The starting design was a 93-residue helical minibinder that lay with its second and third helices against the target, a DUF1508 domain-containing protein from Pasteurellaceae.

Target sequence: MNNPYQLTGYTYNGKGTLLGTFDKHGQAVAEMRSRKVDPQNVYVDFRIAKVYQYQINCFNDKGELAKCGIYQTKAQADLAYQTLKAQYKTVEMAHIGGLGDE

Starting binder sequence: NLPPLTKKQFRSILNILSKQTADLRKATKKAKSLKEVSVIFKQLVTVRRQLRDGAARYKEGAGLEIMADRLHDEIIDGFNDINARLDEINAAQ

Modelled complex:
């Protein structure tokens, strides 16, 4: 099962780091709150976003869509991307992202 | 810059996008070529972008989150329908 709620922490430079993935929104909130009170915390801001799937779109030599794959995890999507790159002229990867920022 | 959406405005957007998604899923089942499916695909990508843009303008915690999540899931089902239709068209060749 993919844990669709992602907690991202941001340092003062605005760089986003994935801090965890969670099955439920409340679990992500609890982790965020725990980190906010941790004296070792380096993150000045946090975001929780629901990330549903990863999408890989493959196009043939005519520019027509030939495959549209939906993958639950980044690892599955990355593996499929490497495989599909050898088979199609153009391969795009995108999040079918959550409704928050990525 | 645009003001935040009201609940009524966002519900109207969700209803419009939900109808567009349902229509695109119907069209996917009737599509006969990769070119036709590609047109439907681009339209569904636009629907997803419009949902994301609308959600960004709507205040978190004011309601409709479940409705927006359900629509997003329907859009994902639409992309799955597209892939299945591509498989059918390719198998018929």
């Amino acid at each position: 099962m993919n844990n669709p709620y992602q907690l991202t922490g941001y340092t003062y430079n605005g760089k986003g780091t994935l801090l965890g993935t969670f099955d439920k929104h409340g679990q992500a909130v609890a982790e965020m709150r725990s980190r906010k009170v941790d004296p070792q915390n380096v993150y000045v801001d946090f975001r929780i976003a629901k990330v549903y799937q990863y999408q890989i779109n493959c196009f043939n030599d005519k520019g027509e869509l030939a495959k549209c794959g939906i993958y639950q995890t980044k690892a599955q999507a990355d593996l499929a991307y490497q495989t599909l790159k050898a088979q199609y002229k153009t391969v795009e990867m995108a999040h079918i992202g959550g409704l928050g920022d990525e | 810059n645009l003001p935040p959406l009201t609940k009524k405005q966002f519900r109207s957007i969700l209803n419009i996008l939900s109808k567009q998604t349902a229509d695109l899923r119907k069209a996917t089942k009737k599509a006969k070529s990769l070119k036709e499916v590609s047109v439907i695909f681009k339209q569904l990508v636009t629907v997803r972008r419009q949902l994301r843009d609308g959600a960004a303008r709507y205040k978190e915690g004011a309601g409709l989150e479940i409705m927006a999540d359900r629509l997003h899931d329907e859009i994902i089902d639409g992309f799955n329908d597209i892939n299945a239709r591509l498989d059918e068209i390719n198998a018929a060749q």

At one end of the interface, binder L34, S38, F41, N83 and L86 gathered around the target stretch from E64 to C68. In the middle, binder I76 and F79 covered target residues including Y52, Q55 and I70. At the other end, binder L51, A55 and H72 surrounded target L99, and binder D69 formed a salt bridge with target K50. All structures and outcomes here were computed, and none was measured in an experiment.

The first variant was R48->F, in binder helix 2, where the arginine only grazed target H95 and I96. The predicted grip on the target loosened sharply, and the starting design was retained. The variant could not be placed reliably, so its contacts offered no explanation. A rigid aromatic ring may have fitted poorly where a flexible, charged chain had been.

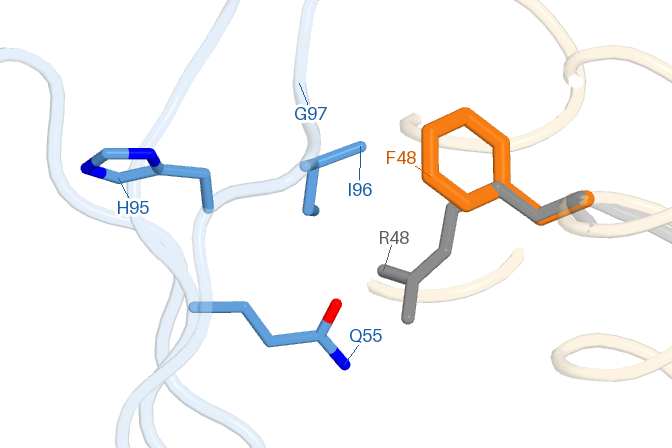
R48->F overlaid on the earlier pose near target H95 and I96, with the old side chain gray, the new one orange and target residues blue. Each close-up shows one of several predicted models, with close polar atoms joined by dashes; only those that persist from model to model count as bonds in the text.

F79->H changed a helix 3 residue that rested against target Q55, C68 and I70. As a result, predicted affinity fell steeply, and the substitution was dropped. No dependable pose emerged. Histidine is smaller and more polar than phenylalanine, and probably covered this partly nonpolar patch of strands less well.

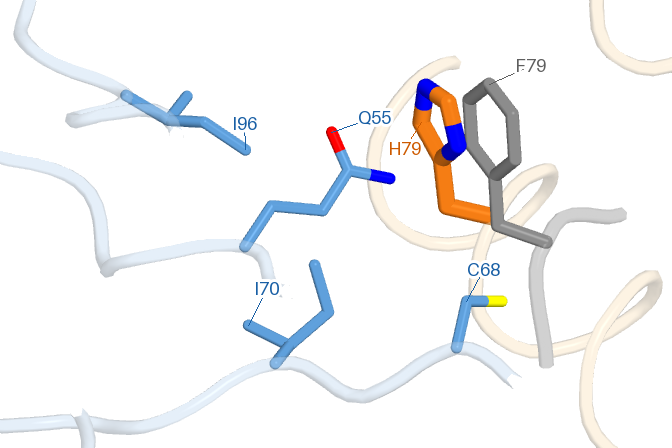
F79->H beside target Q55, C68, I70 and I96.

In F41->H + N83->E, the helix 2 phenylalanine had lain against target N57 and L65, and the helix 3 asparagine had hydrogen-bonded to the backbone of target C68. The variant was predicted to bind about as well as the starting design and was not kept. Binder H41 hydrogen-bonded to target N57 and still touched L65, while binder E83 met target C68 without the backbone bond. New contacts elsewhere, including a salt bridge from binder R48 to target E102, may have offset that loss.

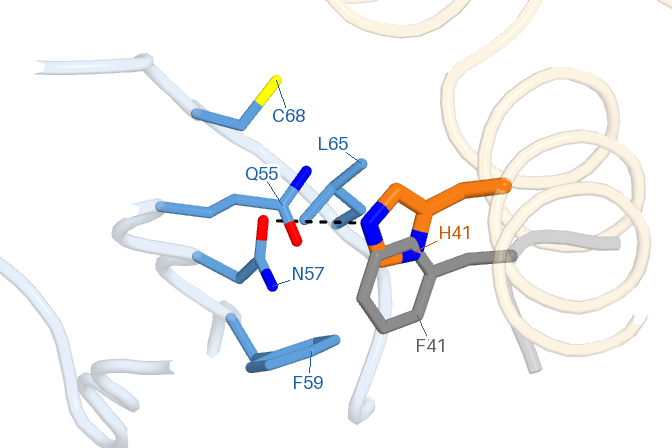
F41->H among target N57, F59 and L65.

A55->L enlarged a helix 2 alanine that touched target L99. The modelled grip neither tightened nor loosened, so the alanine stayed. Leucine met the same target residue and found no other partner, suggesting that extra bulk was tolerated here but added little.

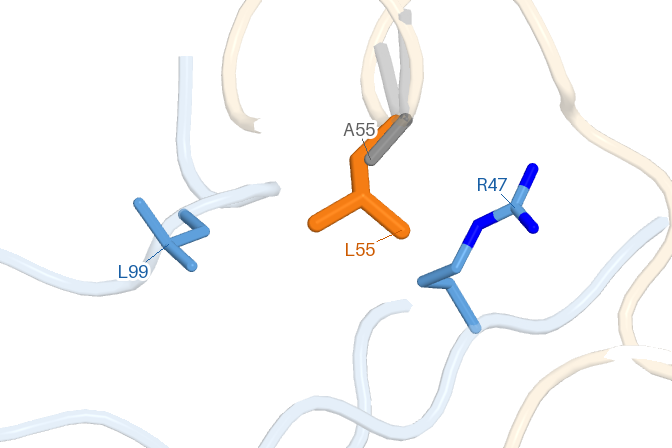
A55->L with target R47 and L99.

S38->T + N90->K altered a helix 2 serine that hydrogen-bonded to the backbone of target L65 and a helix 3 asparagine that scarcely reached target A66. Computed affinity increased, and this variant became the best design so far. Threonine preserved the serine's bond, and lysine added one to the backbone of target A66. The longer reach of lysine was a plausible cause, although neither substitution was tested alone.

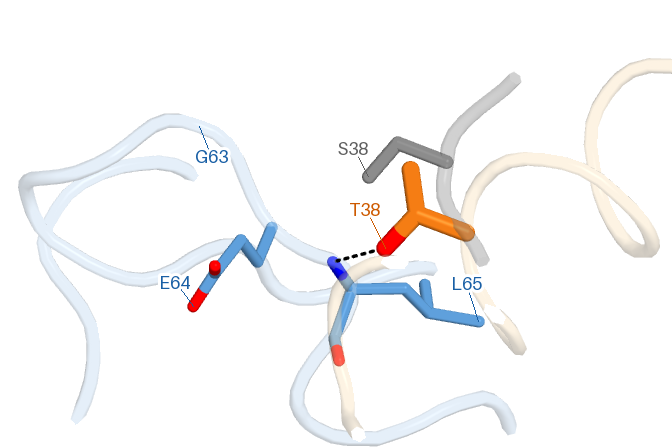
S38->T next to target G63, E64 and L65.

N80->I replaced a helix 3 asparagine in marginal contact with target I70. The variant was predicted to be a better binder than the best design so far and was carried forward. Isoleucine settled against target Y52. A branched hydrocarbon probably suited that aromatic surface better than an amide, which is costly to remove from water.

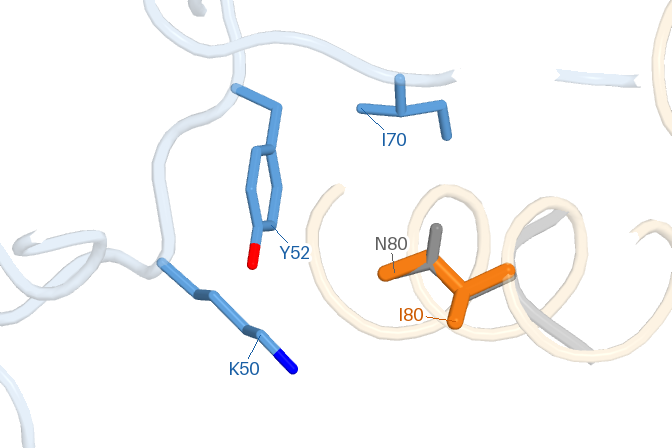
N80->I near target K50, Y52 and I70.

D69->L removed a helix 3 carboxylate, which by this stage paired with target R47. The predicted grip was essentially unchanged, and aspartate was retained. Leucine leaned on target L99 instead, so a nonpolar contact may have roughly repaid the lost salt bridge in this background.

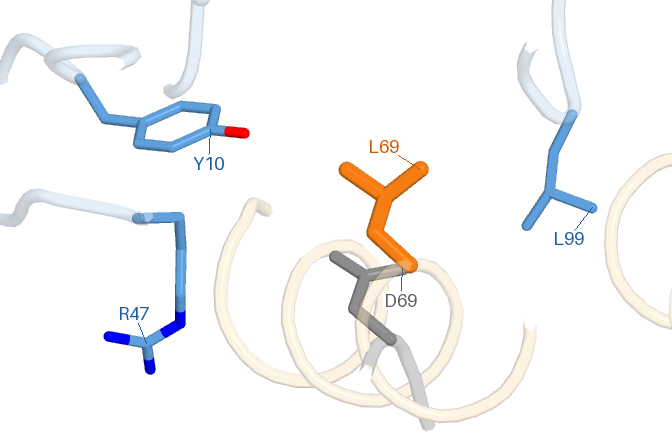
D69->L with target Y10, R47 and L99.

A68->L + L86->M changed two helix 3 residues: the alanine had just brushed target L99, and the leucine had sat against target L65, A66 and K67. Predicted affinity decreased greatly, and both substitutions were discarded. Binder L68 now contacted target L99, and binder M86 added target C68 to the earlier partners. These contacts did not explain the decline, but they showed that touching more of the target need not improve a prediction.

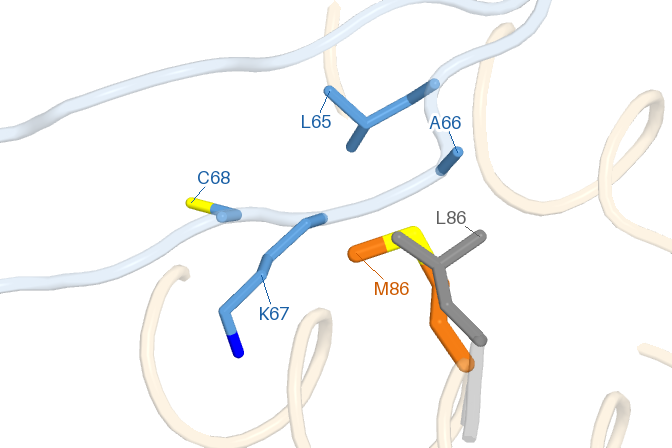
L86->M along target L65, A66, K67 and C68.

K35->N + F41->Q lay in helix 2, where the lysine skimmed target E64 and the phenylalanine now contacted target N57, F59, L65 and C68. The variant was modelled as a far worse binder than the best design so far and was set aside. Binder N35 remained peripheral, while Q41 kept only target L65. Loss of the ring's broad packing seemed the likelier cause, though the two effects were not separated.

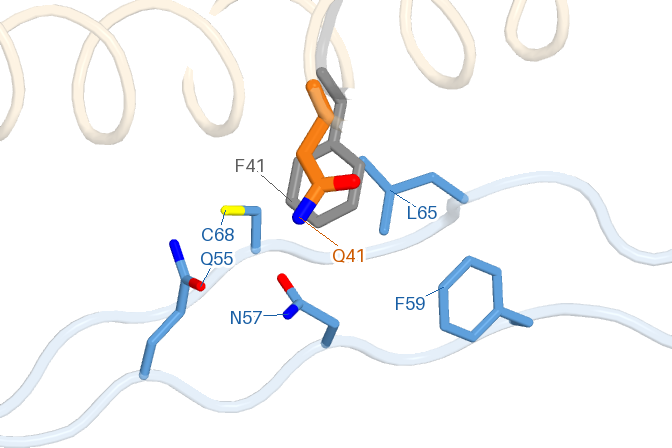
F41->Q facing target N57, F59, L65 and C68.

F41->K + I82->Y exchanged the same phenylalanine along with a helix 3 isoleucine that lightly touched target L65 and C68. The computed grip loosened severely, and the pair was rejected. There was no trustworthy pose to inspect. A charge in the ring's partly nonpolar site, crowding by the tyrosine, or both could have been responsible.

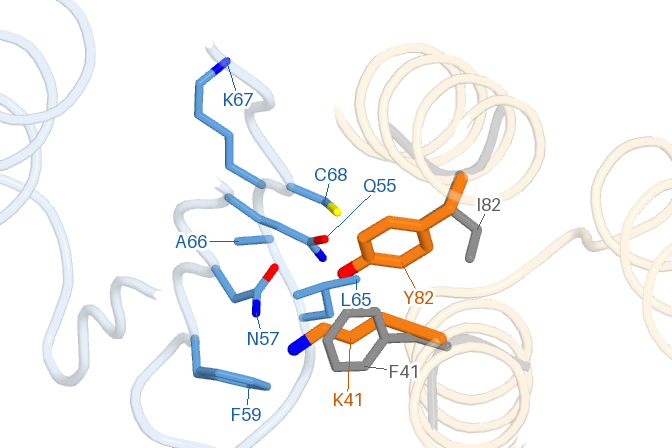
F41->K + I82->Y overlaid on the earlier pose, with target N57, F59, L65 and C68.

E65->M replaced a helix 3 glutamate that formed a salt bridge with target R47. Predicted affinity rose, making this the best design so far. Methionine lay against both target R47 and L99. Binder R52 also gained a hydrogen bond to the backbone of target G98, and binder A62 met target Y10 and D45, although binder F79 lost target I70. The flexible, nonpolar chain probably helped by spanning the arginine's hydrocarbon stem and the nearby leucine.

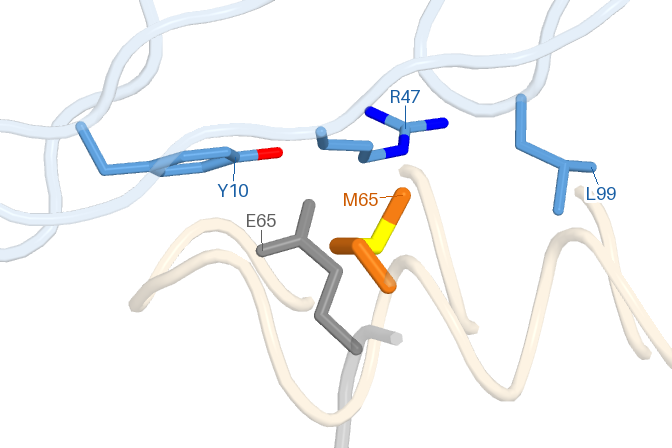
E65->M beside target Y10, R47 and L99.

H72->I + D73->Y changed neighbours in helix 3, with the histidine resting on target L99 and the aspartate at the fringe of target K50 and Y52. The variant was expected to bind less well than the best design so far and was not adopted. Isoleucine kept target L99, and tyrosine contacted target K50 and hydrogen-bonded to its backbone. Binder R52, however, lost its packing against target L99, which may have outweighed the gains.

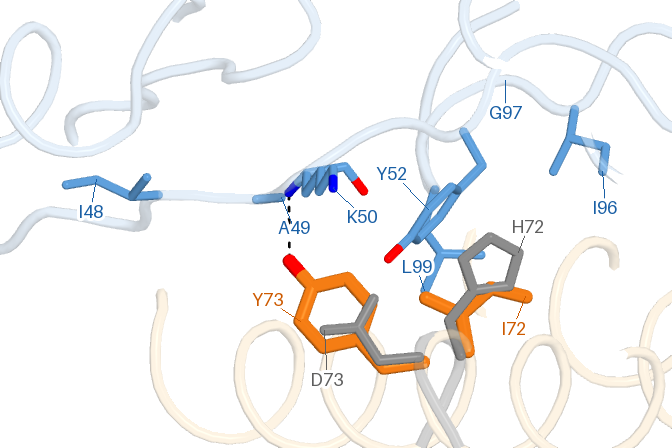
H72->I + D73->Y near target K50, Y52 and L99.

D73->A + L86->I trimmed that same aspartate and reshaped the leucine lying along target L65, A66 and K67. The predicted grip stayed about the same, and neither substitution was kept. Alanine made no consistent contact, while isoleucine held target L65 and A66 but lost K67. Neither the aspartate nor that last contact appeared essential.

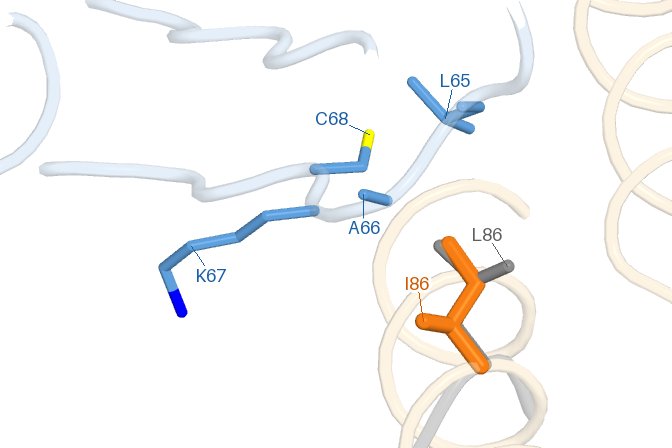
L86->I alongside target L65, A66 and K67.

D69->L was tried again, now with binder M65 present and the aspartate both paired with target R47 and touching A49. Computed affinity decreased, so aspartate remained. Leucine contacted target Y10, R47 and L99, and binder I66 and D73 found new partners. Meanwhile, binder R52 lost its bond to target G98, and binder A62 left target Y10 and D45. Those contacts had arrived with E65->M, which may explain why a previously neutral substitution now carried a cost.

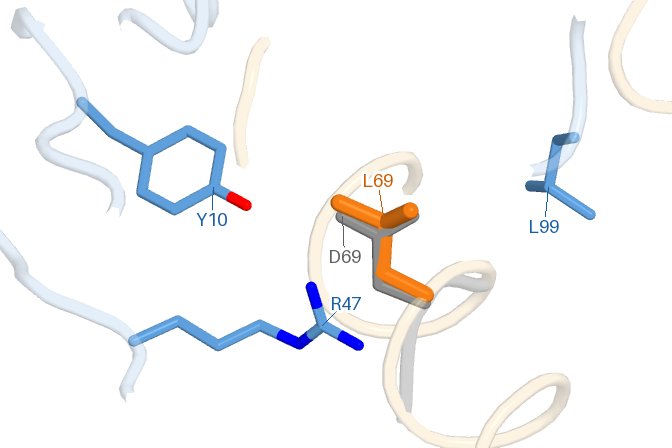
D69->L among target Y10, R47 and L99.

E60->G + I82->M combined a loop position that hardly touched target G14 with the helix 3 position just within reach of target L65 and C68. The variant was predicted to bind better than the best design so far and took its place. Glycine stayed peripheral, while methionine packed against both target L65 and C68. Binder R52 gained a bond to the backbone of target I96, though binder F41 and F79 lost target C68. Methionine's reach, a more flexible loop, or both may have helped.

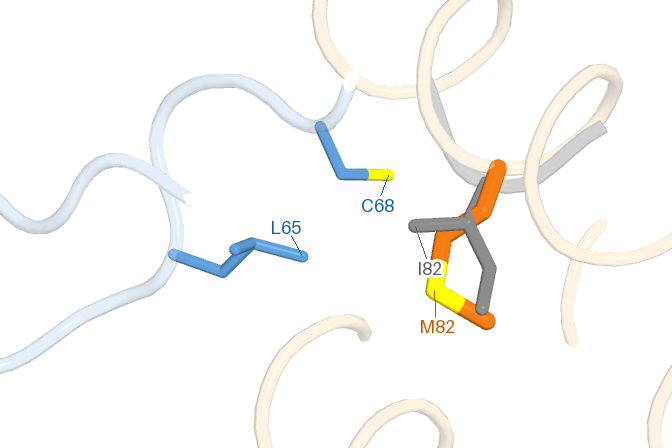
I82->M with target L65 and C68.

R48->L + M82->I replaced the helix 2 arginine, by now hydrogen-bonded to target Q55, and reverted the methionine lying against target L65 and C68. The modelled grip loosened, and the pair was dropped. Leucine contacted target I96 but could not supply the hydrogen bond, and isoleucine again made only glancing contact. Either loss could have mattered. The result was consistent with a contribution from binder M82 without isolating it.

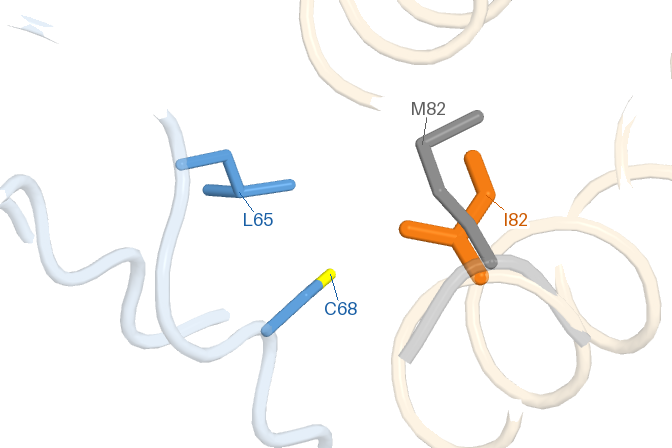
M82->I next to target L65 and C68.

D69->Y put an aromatic ring in place of the aspartate paired with target R47. Predicted affinity dropped sharply, and the best design so far stood. Tyrosine contacted target Y10 and L99, and binder D73 took over the salt bridge. However, binder R52 lost its bond to target G97, binder A62 lost target D45, and binder M65 lost target R47. As with leucine, a larger, uncharged side chain appeared to disturb the surrounding contacts.

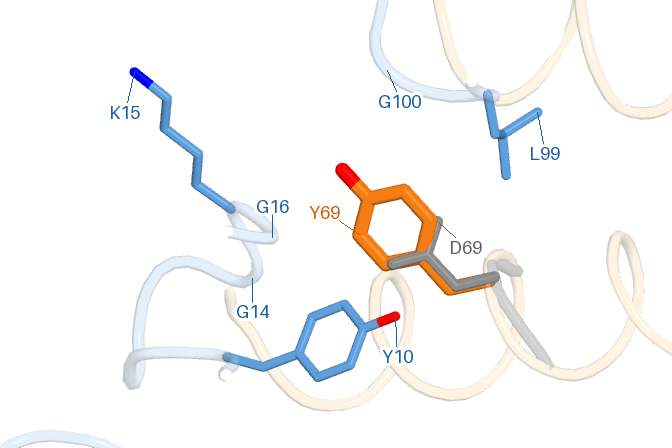
D69->Y near target Y10, G14 and L99.

G61->S + A62->G sat at the entry to helix 3, where the loop glycine grazed target Y10 and G14 and the alanine nestled against target Y10 and D45. The variant was computed to be a worse binder than the best design so far and was not kept. Serine found no lasting partner. Binder G62 made a backbone hydrogen bond to target D45 but lacked the alanine's packing, and binder M65 lost target L99. Glycine may also have destabilized the start of the helix, though serine's share was unknown.

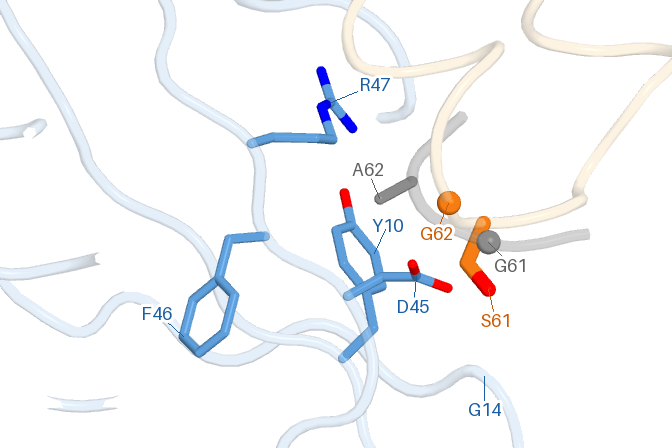
G61->S + A62->G with target Y10, G14 and D45.

F41->W + F79->G enlarged the ring against target N57, F59 and L65 and removed the one against target Q55 and I70. The predicted grip weakened, and the variant was set aside. Tryptophan kept the same partners, whereas glycine only skimmed target C68. Binder R52 also lost its packing against target L99, as did binder M82 against target L65. A gap at binder position 79 was a likely cause, in keeping with F79->H, but tryptophan's own effect remained unresolved.

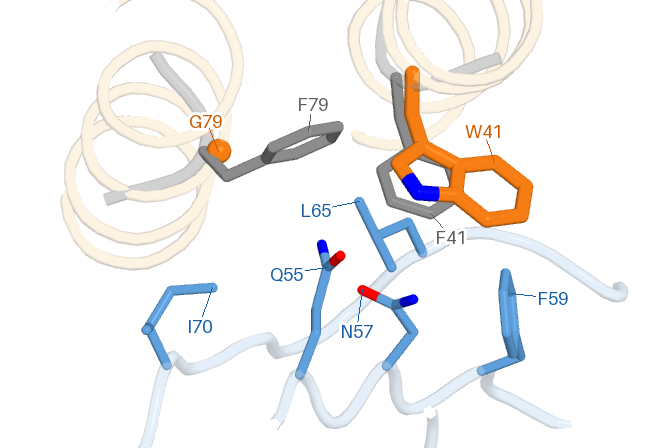
F41->W + F79->G facing target Q55, N57, F59, L65 and I70.

The best design overall carried S38->T + E60->G + E65->M + N80->I + I82->M + N90->K. It was predicted to bind far better than the starting design, and its interface was modelled with confidence.

Final binder sequence: NLPPLTKKQFRSILNILSKQTADLRKATKKAKSLKEVTVIFKQLVTVRRQLRDGAARYKGGAGLMIMADRLHDEIIDGFIDMNARLDEIKAAQ

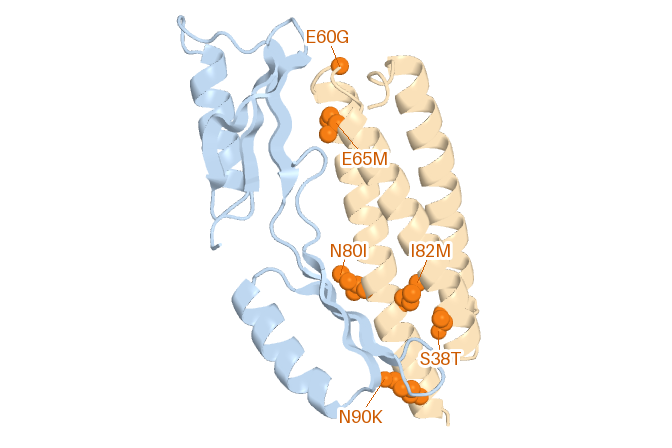
The whole final complex, with the target pale blue, the binder pale orange and side chains that differ from the start shown as orange spheres.

Taken together, the predictions favored nonpolar cover over the target's strands and neighbouring L65. Phenylalanine suited binder position 41, against target N57, F59 and L65, and position 79, against target Q55 and I70. Aliphatic side chains completed this surface: binder I76 and I80 finished against target I70, and binder M82 and L86 lay along the target stretch from L65 to C68. Hydrogen bonds from binder T38, N83 and K90 engaged the backbone of that same stretch.

At the other end, the predictions favored enclosing target L99 with binder L51, A55, H72 and a flexible, nonpolar M65, while the small binder A62 fitted against target Y10 and D45. The favored design also held polar residues where they had specific partners: binder R48 with target Q55, binder R52 with the target backbone from I96 to G98, and binder D69 with target R47.

The predictions argued against phenylalanine at binder position 48, histidine at 79 and, once M65 was present, leucine or tyrosine at 69. Paired substitutions also cast doubt on glutamine or lysine at 41 and glycine at 62 or 79, although histidine at 41 was tolerated in its pair. Added bulk was most promising where it reached nearby nonpolar surface while preserving the contacts of binder R52, A62 and M65.